# Reading a Nanobody Interface on a RidA Family Protein

## The starting design and how it sits

The target is a RidA family protein from Chloroflexota, and the sequence shown may be one domain of it. The binder is a nanobody, a single antibody domain that meets its target mostly through three loops: CDR1, CDR2 and CDR3. Nothing described here was made or tested in a laboratory; every structure and every effect on binding is a computed prediction.

Target sequence: MAQKKVINPRSLPQLGLPLSPGIRMGNLVFVSGIVARPDPATGQWEPDIRAQVRSCLENIRTILEEGGTSLGHVVSVTSYLKDRRFFDAYNGVYREFFPADPPARTTVQAELMRPEILVEISCIAAVPPQGA

Starting nanobody: QVQLQESGGGLVQAGDSLRLSCTTSGSTSDIYMMGWFRQAPGEEREFGASIYSNGYTYYADSVKGRFTISRDNAKNTVYLQMNSLKAEDTAVYYCAAVGYSYPNYSSPTKYWGQGTQVTVSS

This is the structural model for those sequences.
């Protein structure tokens, strides 16, 4: 019976919420809704959507790599933007991380759990077969 | 309710080491970050080091390489090992913790200790 495995990178801070940054089950990795890393001295987020998208995707990459996969194996992305006017800026950074054969994607406007958070992204990735 | 108690401060000479301790009363699983801040006379309180519930650590540039933050979960205690102390490290050192008060997970609460004096003589 397949057993879920928690992915909790020590290279990323954990905010103590009841969630795992990632879960691996079989050949799939499920990544939680991920936000940018706050400045650990101020506890505040950079008020720049491009900076937040970049930080968020870098965090996701770290989680995926610890889970045995990579951004190139992401099959599904769900993104939540605080303001739909961020869509072009978000896409600009997004294409740097997904330059070819991008995953399936849903993007919506939503109020996030803290007012200073501008973007939250969740994804599912496949884990390639060993030796392939 | 969370209370923090610092210990281990004192007077030392430049080049010495000192270890600060911060013990949490009523330890809860809802505290996700503990850290050390310091305040020299006439200055703003500044960040020194932090440690998160998963072991992630972060240091201010001014102390990186000389200070090490660690924790002992069995004792609900966070330590700051301060090596190669300099006169400019003289300050009141404050322990801080950040956590949630169920059911409010959107507004974490920051808790402060009373502070412990560290004085580094030349």
């Amino acid at each position: 019976m397949a057993q879920k495995k928690v992915i909790n990178p020590r290279s990323l801070p954990q905010l103590g919420l009841p969630l795992s940054p990632g879960i691996r089950m079989g050949n799939l990795v499920f990544v939680s809704g991920i936000v940018a890393r706050p400045d650990p001295a101020t506890g505040q987020w950079e008020p720049d959507i491009r900076a937040q998208v970049r930080s968020c995707l870098e965090n996701i990459r770290t989680i995926l790599e610890e889970g045995g996969t990579s951004l190139g194996h992401v099959v599904s992305v769900t993104s939540y933007l605080k303001d739909r006017r961020f869509f072009d800026a978000y896409n600009g950074v997004y294409r740097e991380f997904f330059p070819a054969d991008p995953p399936a994607r849903t993007t919506v406007q939503a109020e996030l759990m803290r007012p200073e958070i501008l973007v939250e992204i969740s994804c599912i990735a496949a884990v390639p077969p060993q030796g392939a | 309710q969370v209370q923090l108690q610092e210990s281990g401060g004192g007077l030392v000479q430049a080049g010495d080491s000192l270890r600060l301790s911060c013990t949490t009363s009523g330890s809860t699983s809802d505290i996700y970050m503990m850290g050390w801040f310091r305040q020299a006379p006439g200055e703003e309180r500044e960040f020194g080091a932090s440690i998160y519930s998963n072991g992630y650590t972060y240091y201010a540039d001014s102390v990186k390489g000389r200070f090490t933050i660690s924790r002992d979960n069995a004792k609900n205690t966070v330590y700051l090992q301060m090596n190669s102390l300099k006169a400019e490290d003289t300050a009141v050192y404050y322990c801080a913790a950040v956590g949630y008060s169920y059911p409010n997970y959107s507004s974490p609460t920051k808790y402060w200790g009373q502070g412990t004096q560290v004085t580094v003589s030349s």

Numbering simply counts along each chain as shown, not by an antibody scheme.

In the starting model, the nanobody sits on exposed loops of the target. CDR2 does much of the work: the binder's Tyr52 rests on the target's Pro13 and Leu15, Tyr56 covers Ser11, Leu12 and Pro13 and hydrogen-bonds to Arg37, and Tyr58 leans on Pro40. The side chain of Asn54 hydrogen-bonds to the target's backbone at Pro9 and Leu12. Tyr32 on CDR1 meets Leu15, while Tyr100 and Tyr105 on CDR3 reach Leu17. Framework residue Phe47 touches Ala41.

Each round below makes one swap in the best design so far, called the parent sequence.

## Across the three loops

What happens in round 1, when CDR1 gives up a hydroxyl through tyrosine 32 to phenylalanine?

Result: The swap is predicted to bind worse, so the parent sequence stays as it is. Tyr32 packs against the target's Leu15, but with Phe32 the model settles on no reliable placement. Phenylalanine keeps the ring and loses only the polar hydroxyl, which may therefore matter, although no hydrogen bond from it appears in the parent model.

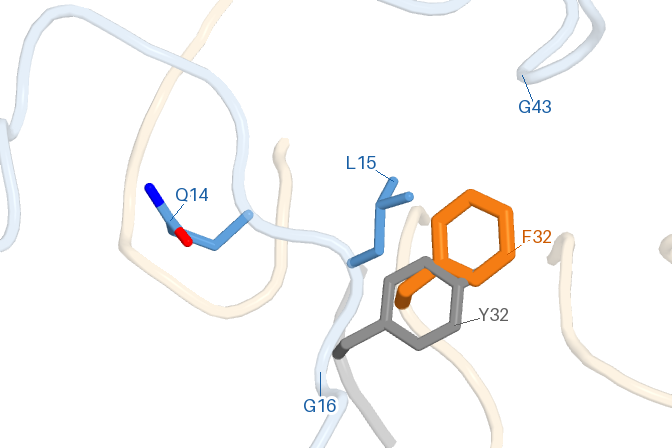
Tyrosine 32 to phenylalanine, with the old side chain in gray, the new one in orange and the target's Gln14, Leu15, Gly16 and Gly43 in blue. In every panel, a dashed line is a polar contact in that particular model; the discussion ignores those that don't recur across predictions.

Can CDR3 take a larger, more polar residue in round 2, valine 98 to histidine?

Result: By the model, this version is less likely to bind, and Val98 is retained. Val98 has no lasting contact with the target here, and the histidine variant gives no trustworthy pose to compare. The contacts leave the loss unexplained.

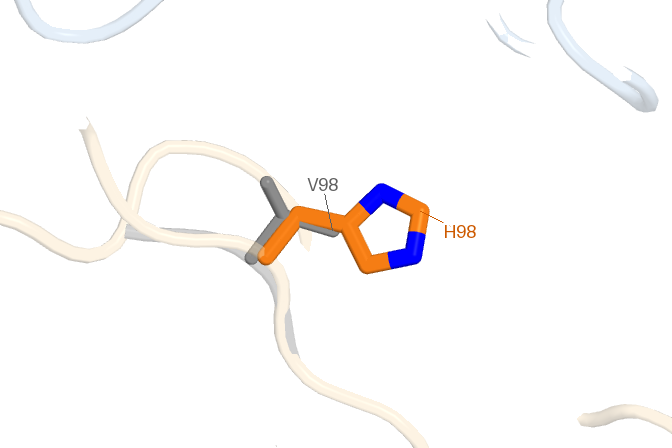
Valine 98 to histidine, laid onto the earlier design's pose, with no target residue close enough to be drawn.

Round 3 moves to the far side of CDR2: does tyrosine 58 to phenylalanine change anything?

Result: It is expected to hurt, and the swap is dropped. Tyr58 lies against the target's Pro40, a contact that a phenylalanine ring could in principle also make. Yet the model cannot place this variant with confidence. Only the hydroxyl differs, so its polarity may count, but the parent's contacts don't show how.

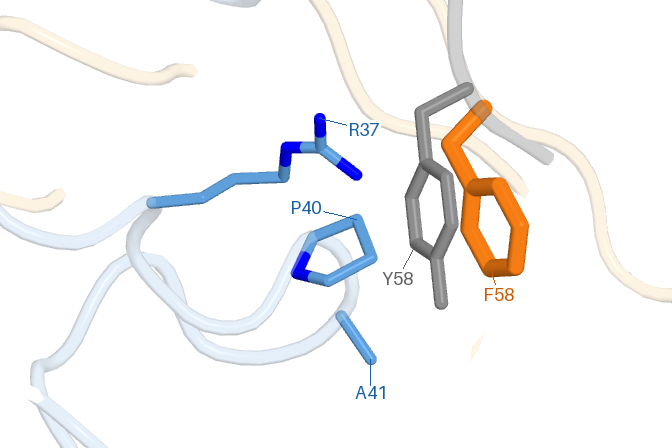
Tyrosine 58 to phenylalanine, with the target's Arg37, Pro40 and Ala41.

In round 4, how does CDR3 respond to proline 108 to valine?

Result: The modelled interface deteriorates, leaving Pro108 in place. In the parent, Pro108 only grazes the target's Arg114, and Val108 yields no dependable pose. So slight a contact is too little to account for the drop.

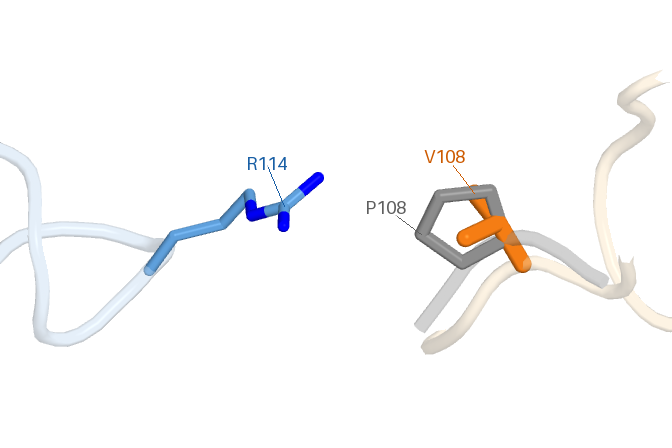
Proline 108 to valine, laid onto the earlier design's pose, with the target's Arg114.

Round 5 goes back to CDR1. Would a greasy side chain without a ring serve, in tyrosine 32 to leucine?

Result: Worse binding is predicted, and Tyr32 remains. Leucine is non-polar, as is the target's Leu15 that Tyr32 covers, but it has neither the aromatic ring nor the hydroxyl. The prediction again finds no convincing arrangement, so greasiness alone does not appear to be enough.

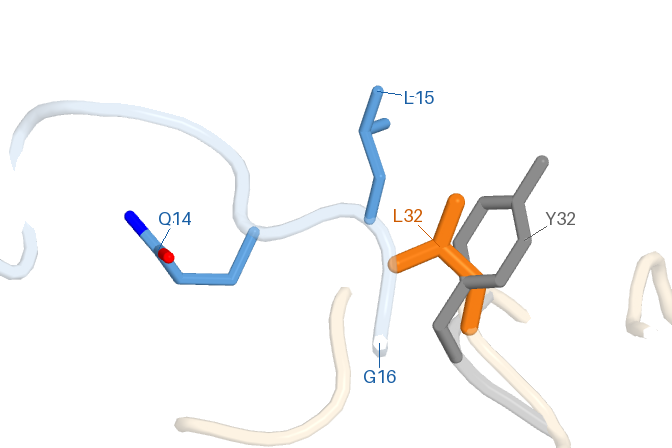
Tyrosine 32 to leucine, laid onto the earlier design's pose, with the target's Gln14, Leu15 and Gly16.

## Tyr56 in the middle of CDR2

What does round 6 show when tyrosine 56 to phenylalanine removes just one hydroxyl?

Result: The variant is less likely to bind, by the model, and is set aside. Tyr56 packs on the target's Ser11, Leu12 and Pro13 and hydrogen-bonds to Arg37. Phenylalanine cannot make that hydrogen bond, a plausible reason for the loss, though the new pose is too uncertain to confirm it.

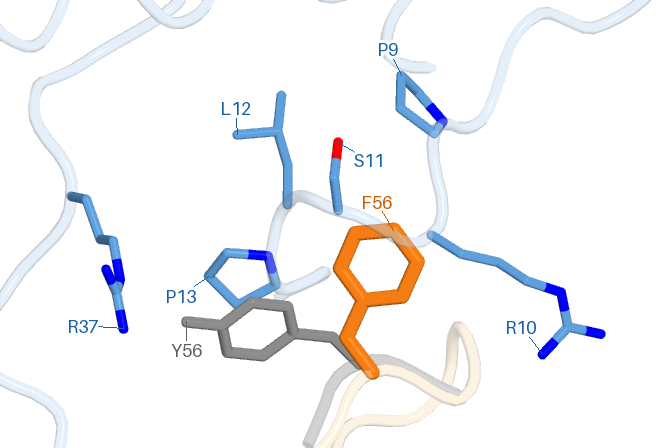
Tyrosine 56 to phenylalanine, laid onto the earlier design's pose, with the target's Pro9, Arg10, Ser11, Leu12, Pro13 and Arg37.

If polarity matters here, could round 7 keep it without the ring, with tyrosine 56 to glutamine?

Result: This too is predicted to bind worse, and the parent sequence is unchanged. Glutamine can hydrogen-bond but has no aromatic ring to spread over Ser11, Leu12 and Pro13 of the target. That missing surface may explain the result, but no confident set of new contacts emerges.

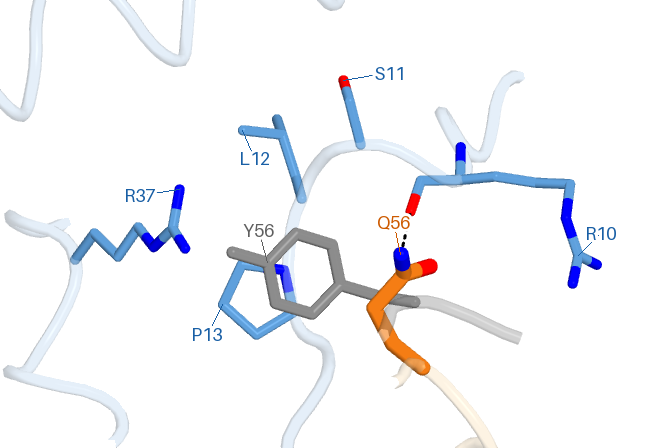
Tyrosine 56 to glutamine, with the target's Arg10, Ser11, Leu12, Pro13 and Arg37.

And a bigger ring, in round 8's tyrosine 56 to tryptophan?

Result: The swap is expected to hurt, so Tyr56 holds its place. Tryptophan is aromatic but bulkier, and it lacks tyrosine's hydroxyl. Either difference could disturb the parent's fit against Ser11 to Pro13 and Arg37; with no firm pose, the model doesn't say which.

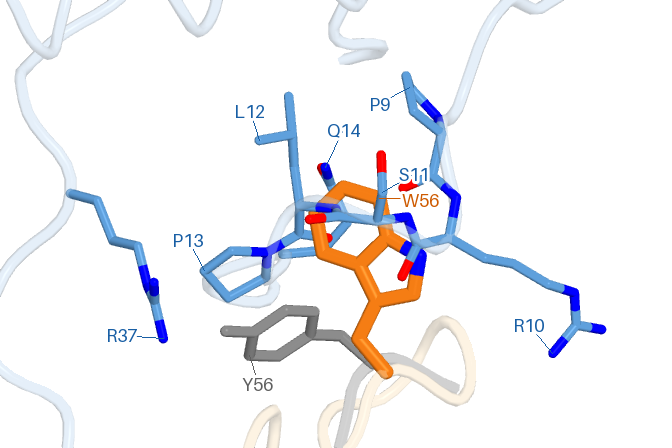
Tyrosine 56 to tryptophan, laid onto the earlier design's pose, with the target's Pro9, Arg10, Ser11, Leu12, Pro13, Gln14 and Arg37.

## CDR3 and CDR1 at the edges

Does an aromatic ring suit the CDR3 edge in round 9, proline 108 to phenylalanine?

Result: The modelled interface gets worse, and proline stays. The parent's faint touch on the target's Arg114 is replaced by nothing that can be read reliably. Phenylalanine is much larger than proline and may crowd this spot, but that is only an inference.

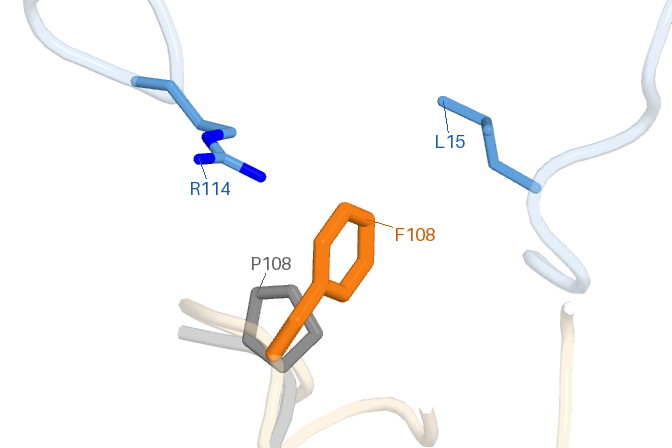
Proline 108 to phenylalanine, laid onto the earlier design's pose, with the target's Leu15 and Arg114.

What if round 10 places a negative charge on CDR1, through tyrosine 32 to glutamate?

Result: Binding is predicted to weaken, and the swap is not kept. Tyr32 covers the target's non-polar Leu15, a poor partner for a charged side chain. The variant has no well-defined pose, so its own contacts remain unknown.

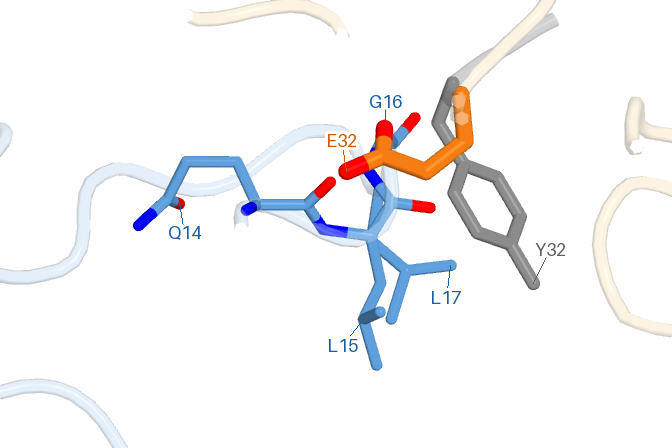
Tyrosine 32 to glutamate, laid onto the earlier design's pose, with the target's Gln14, Leu15, Gly16 and Leu17.

Can a flexible, non-polar chain replace a ring in round 11, tyrosine 105 to methionine?

Result: By the model, it is less likely to bind, and Tyr105 is kept. This CDR3 tyrosine packs on the target's Leu17. Methionine is also able to touch a leucine, but it lacks the ring and hydroxyl, and the prediction does not commit to a pose.

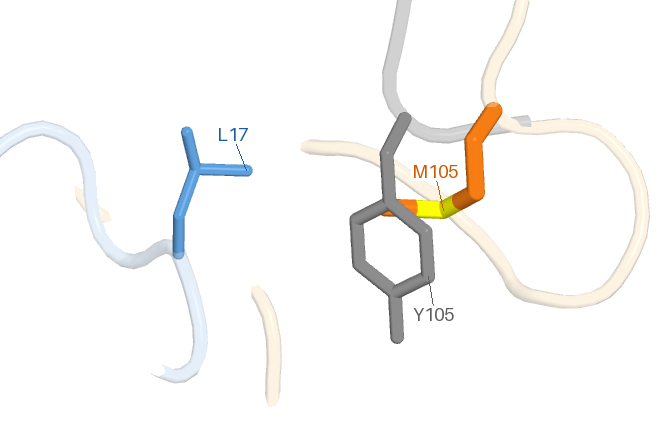
Tyrosine 105 to methionine, laid onto the earlier design's pose, with the target's Leu17.

## Position 53 on CDR2

Round 12 trades a small polar residue for a larger greasy one, serine 53 to isoleucine. What follows?

Result: The design is predicted to bind far better, and Ile53 joins the parent sequence. Ser53 has only light contact with the target's Gln14 and Gly16, while Ile53 packs on Leu15 and Gly16. The extra non-polar surface probably helps. The whole pose also shifts: Tyr32 now packs on the target's Gly43 and Trp45 and its side chain hydrogen-bonds to Gly43's backbone, while Tyr100 and Tyr105 let go of Leu17.

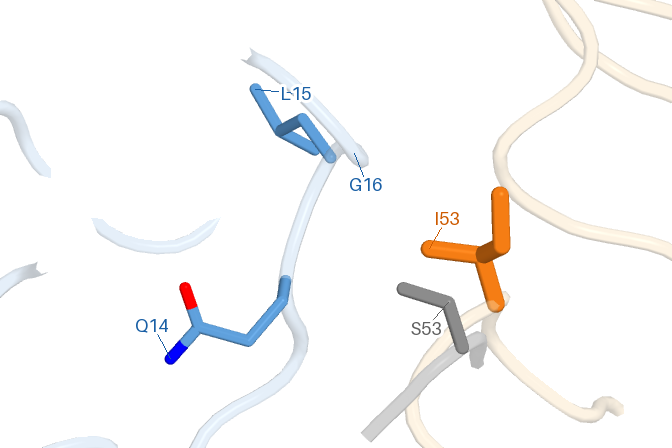
Serine 53 to isoleucine, with the target's Gln14, Leu15 and Gly16.

Would a long, charged side chain do the same job in round 13, isoleucine 53 to lysine?

Result: The prediction is essentially level, so the parent sequence keeps Ile53. Both side chains pack on the target's Leu15 and Gly16. The carbon chain of lysine may stand in for isoleucine here, with its charge bringing no clear gain or penalty.

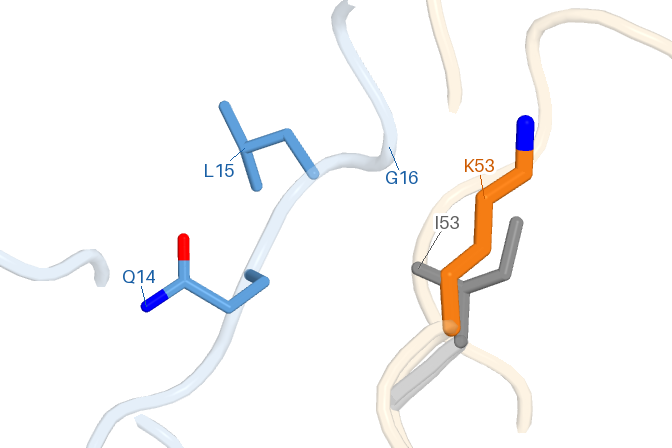
Isoleucine 53 to lysine, with the target's Gln14, Leu15 and Gly16.

## Tyr56 and Pro108 in the shifted pose

How much rests on the CDR2 ring in round 14, tyrosine 56 to alanine?

Result: The modelled interface deteriorates sharply, and the swap is rejected. Tyr56 packs on the target's Ser11, Leu12 and Pro13; the much smaller Ala56 just skims them. Tyr52 also loses its contacts with Pro40. New ones, including a hydrogen bond from Tyr58 to the backbone of Ser11, do not seem to make up for the missing bulk.

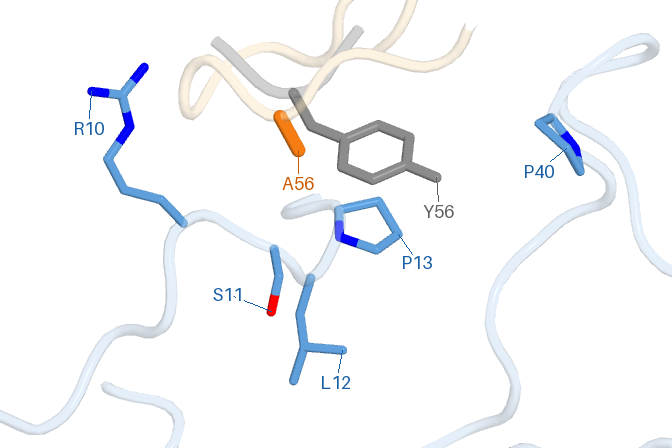
Tyrosine 56 to alanine, with the target's Arg10, Ser11, Leu12, Pro13 and Pro40.

In round 15, does a greasy, branched residue suit CDR3, with proline 108 to isoleucine?

Result: It is predicted to bind far worse, and Pro108 remains. In the shifted pose, Pro108 packs on the target's Trp45 and Glu116; Ile108 turns to Arg114 instead. Tyr32 also loses Gly43 and Trp45. Losing contact around Trp45 may be the main cost, despite new contacts from Tyr52, Ile53 and Tyr100.

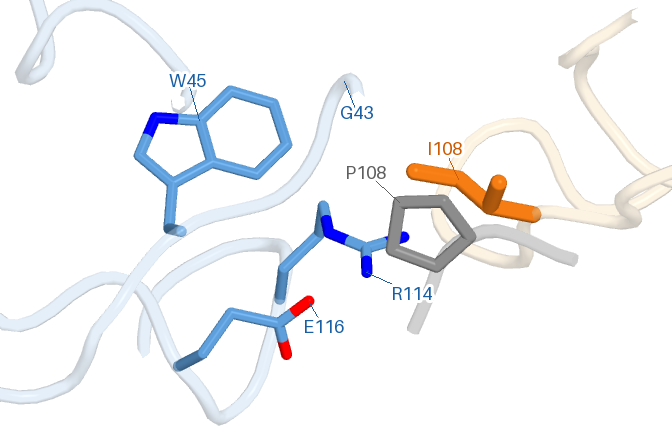
Proline 108 to isoleucine, with the target's Gly43, Trp45, Arg114 and Glu116.

Can a polar side chain do better there in round 16, proline 108 to asparagine?

Result: This swap is expected to hurt badly, and it goes no further. Asn108 gains a hydrogen bond to the target's Arg114 but gives up packing on Trp45 and Glu116, while Tyr100 loses its hydrogen bond to Glu116. One new polar contact appears to be a poor exchange for the lost ones.

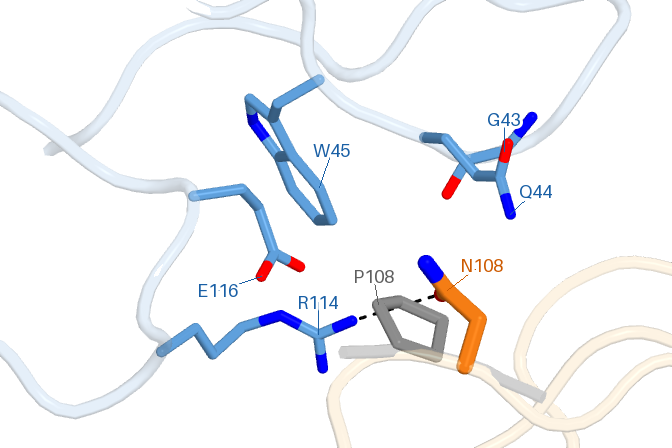
Proline 108 to asparagine, with the target's Gly43, Gln44, Trp45, Arg114 and Glu116.

## CDR2 over the target's prolines

Round 17 strips a hydroxyl from another CDR2 ring, tyrosine 52 to phenylalanine. Is it missed?

Result: The swap is more likely to bind, by the model, and Phe52 enters the parent sequence beside Ile53. Tyr52 hydrogen-bonds to the target's backbone at Asp39 and Pro40. Phe52 loses those bonds but still packs on Pro13, Pro38 and Pro40, and Met33 now packs on Gly43. A fully non-polar ring may suit this proline-rich patch better.

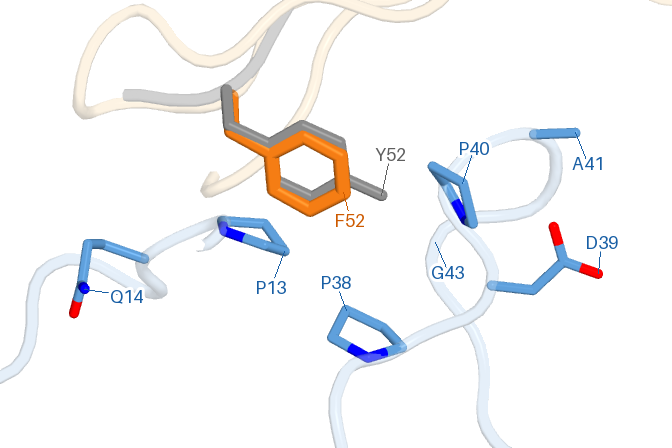
Tyrosine 52 to phenylalanine, with the target's Pro13, Gln14, Pro38, Asp39, Pro40, Ala41 and Gly43.

With Phe52 in place, is the neighbouring ring still needed in round 18, tyrosine 56 to alanine?

Result: Worse binding is predicted, and Tyr56 stays. Ala56 again trades firm packing on the target's Ser11, Leu12 and Pro13 for slight contact, now with Arg10, Leu12 and Pro13. Phe47 gains Pro40 and Tyr58 bonds to the backbone of Ser11, but the lost bulk probably outweighs both.

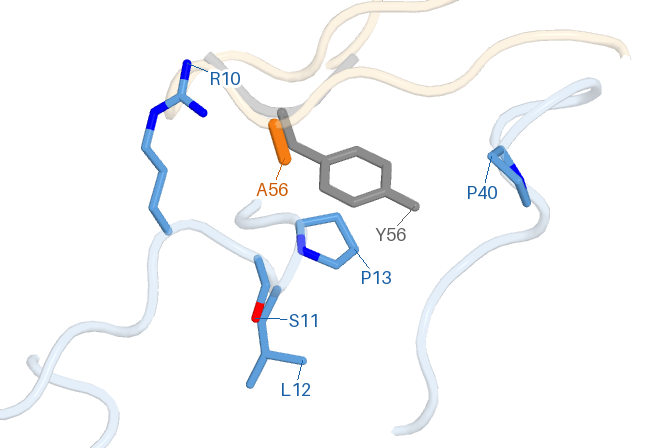
Tyrosine 56 to alanine, with the target's Arg10, Ser11, Leu12, Pro13 and Pro40.

## The final complex

The best design carries two swaps, serine 53 to isoleucine and tyrosine 52 to phenylalanine, and is predicted to bind far better than the starting design.

Final nanobody: QVQLQESGGGLVQAGDSLRLSCTTSGSTSDIYMMGWFRQAPGEEREFGASIFINGYTYYADSVKGRFTISRDNAKNTVYLQMNSLKAEDTAVYYCAAVGYSYPNYSSPTKYWGQGTQVTVSS

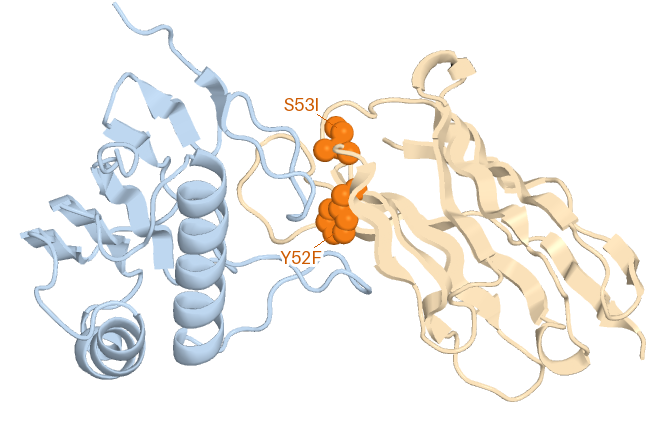
The whole final complex, with the target in pale blue, the binder in pale orange and the side chains that differ from the start as orange spheres.

## What this target wants from a binder

The predictions favor a CDR2 that lays non-polar and aromatic surface over the target's loops. Position 53 wants reach: isoleucine and lysine score alike, both touching Leu15 and Gly16, so length seems to matter more than charge. Position 52 favors a plain aromatic ring against Pro13, Pro38 and Pro40. Position 56 favors tyrosine itself, since phenylalanine, glutamine, tryptophan and alanine all fare worse; both ring and hydroxyl seem to contribute.

On CDR1, tyrosine 32 is favored over phenylalanine, leucine and glutamate, though these were tried only before the pose shifted. The same caution covers Tyr58, Val98 and Tyr105, each with a single failed swap. On CDR3, proline 108 is best kept: valine, phenylalanine, isoleucine and asparagine all lose ground, so neither grease nor polarity alone replaces it beside Trp45 and Glu116.

What to avoid, then, is shrinking the ring at 56, replacing proline 108, or assuming that every hydroxyl matters equally: losing one is expected to hurt at 56 and help at 52. Asn54, which hydrogen-bonds to the target's backbone at Leu12 and Gln14 in the final model, was never varied, so its importance remains an open question.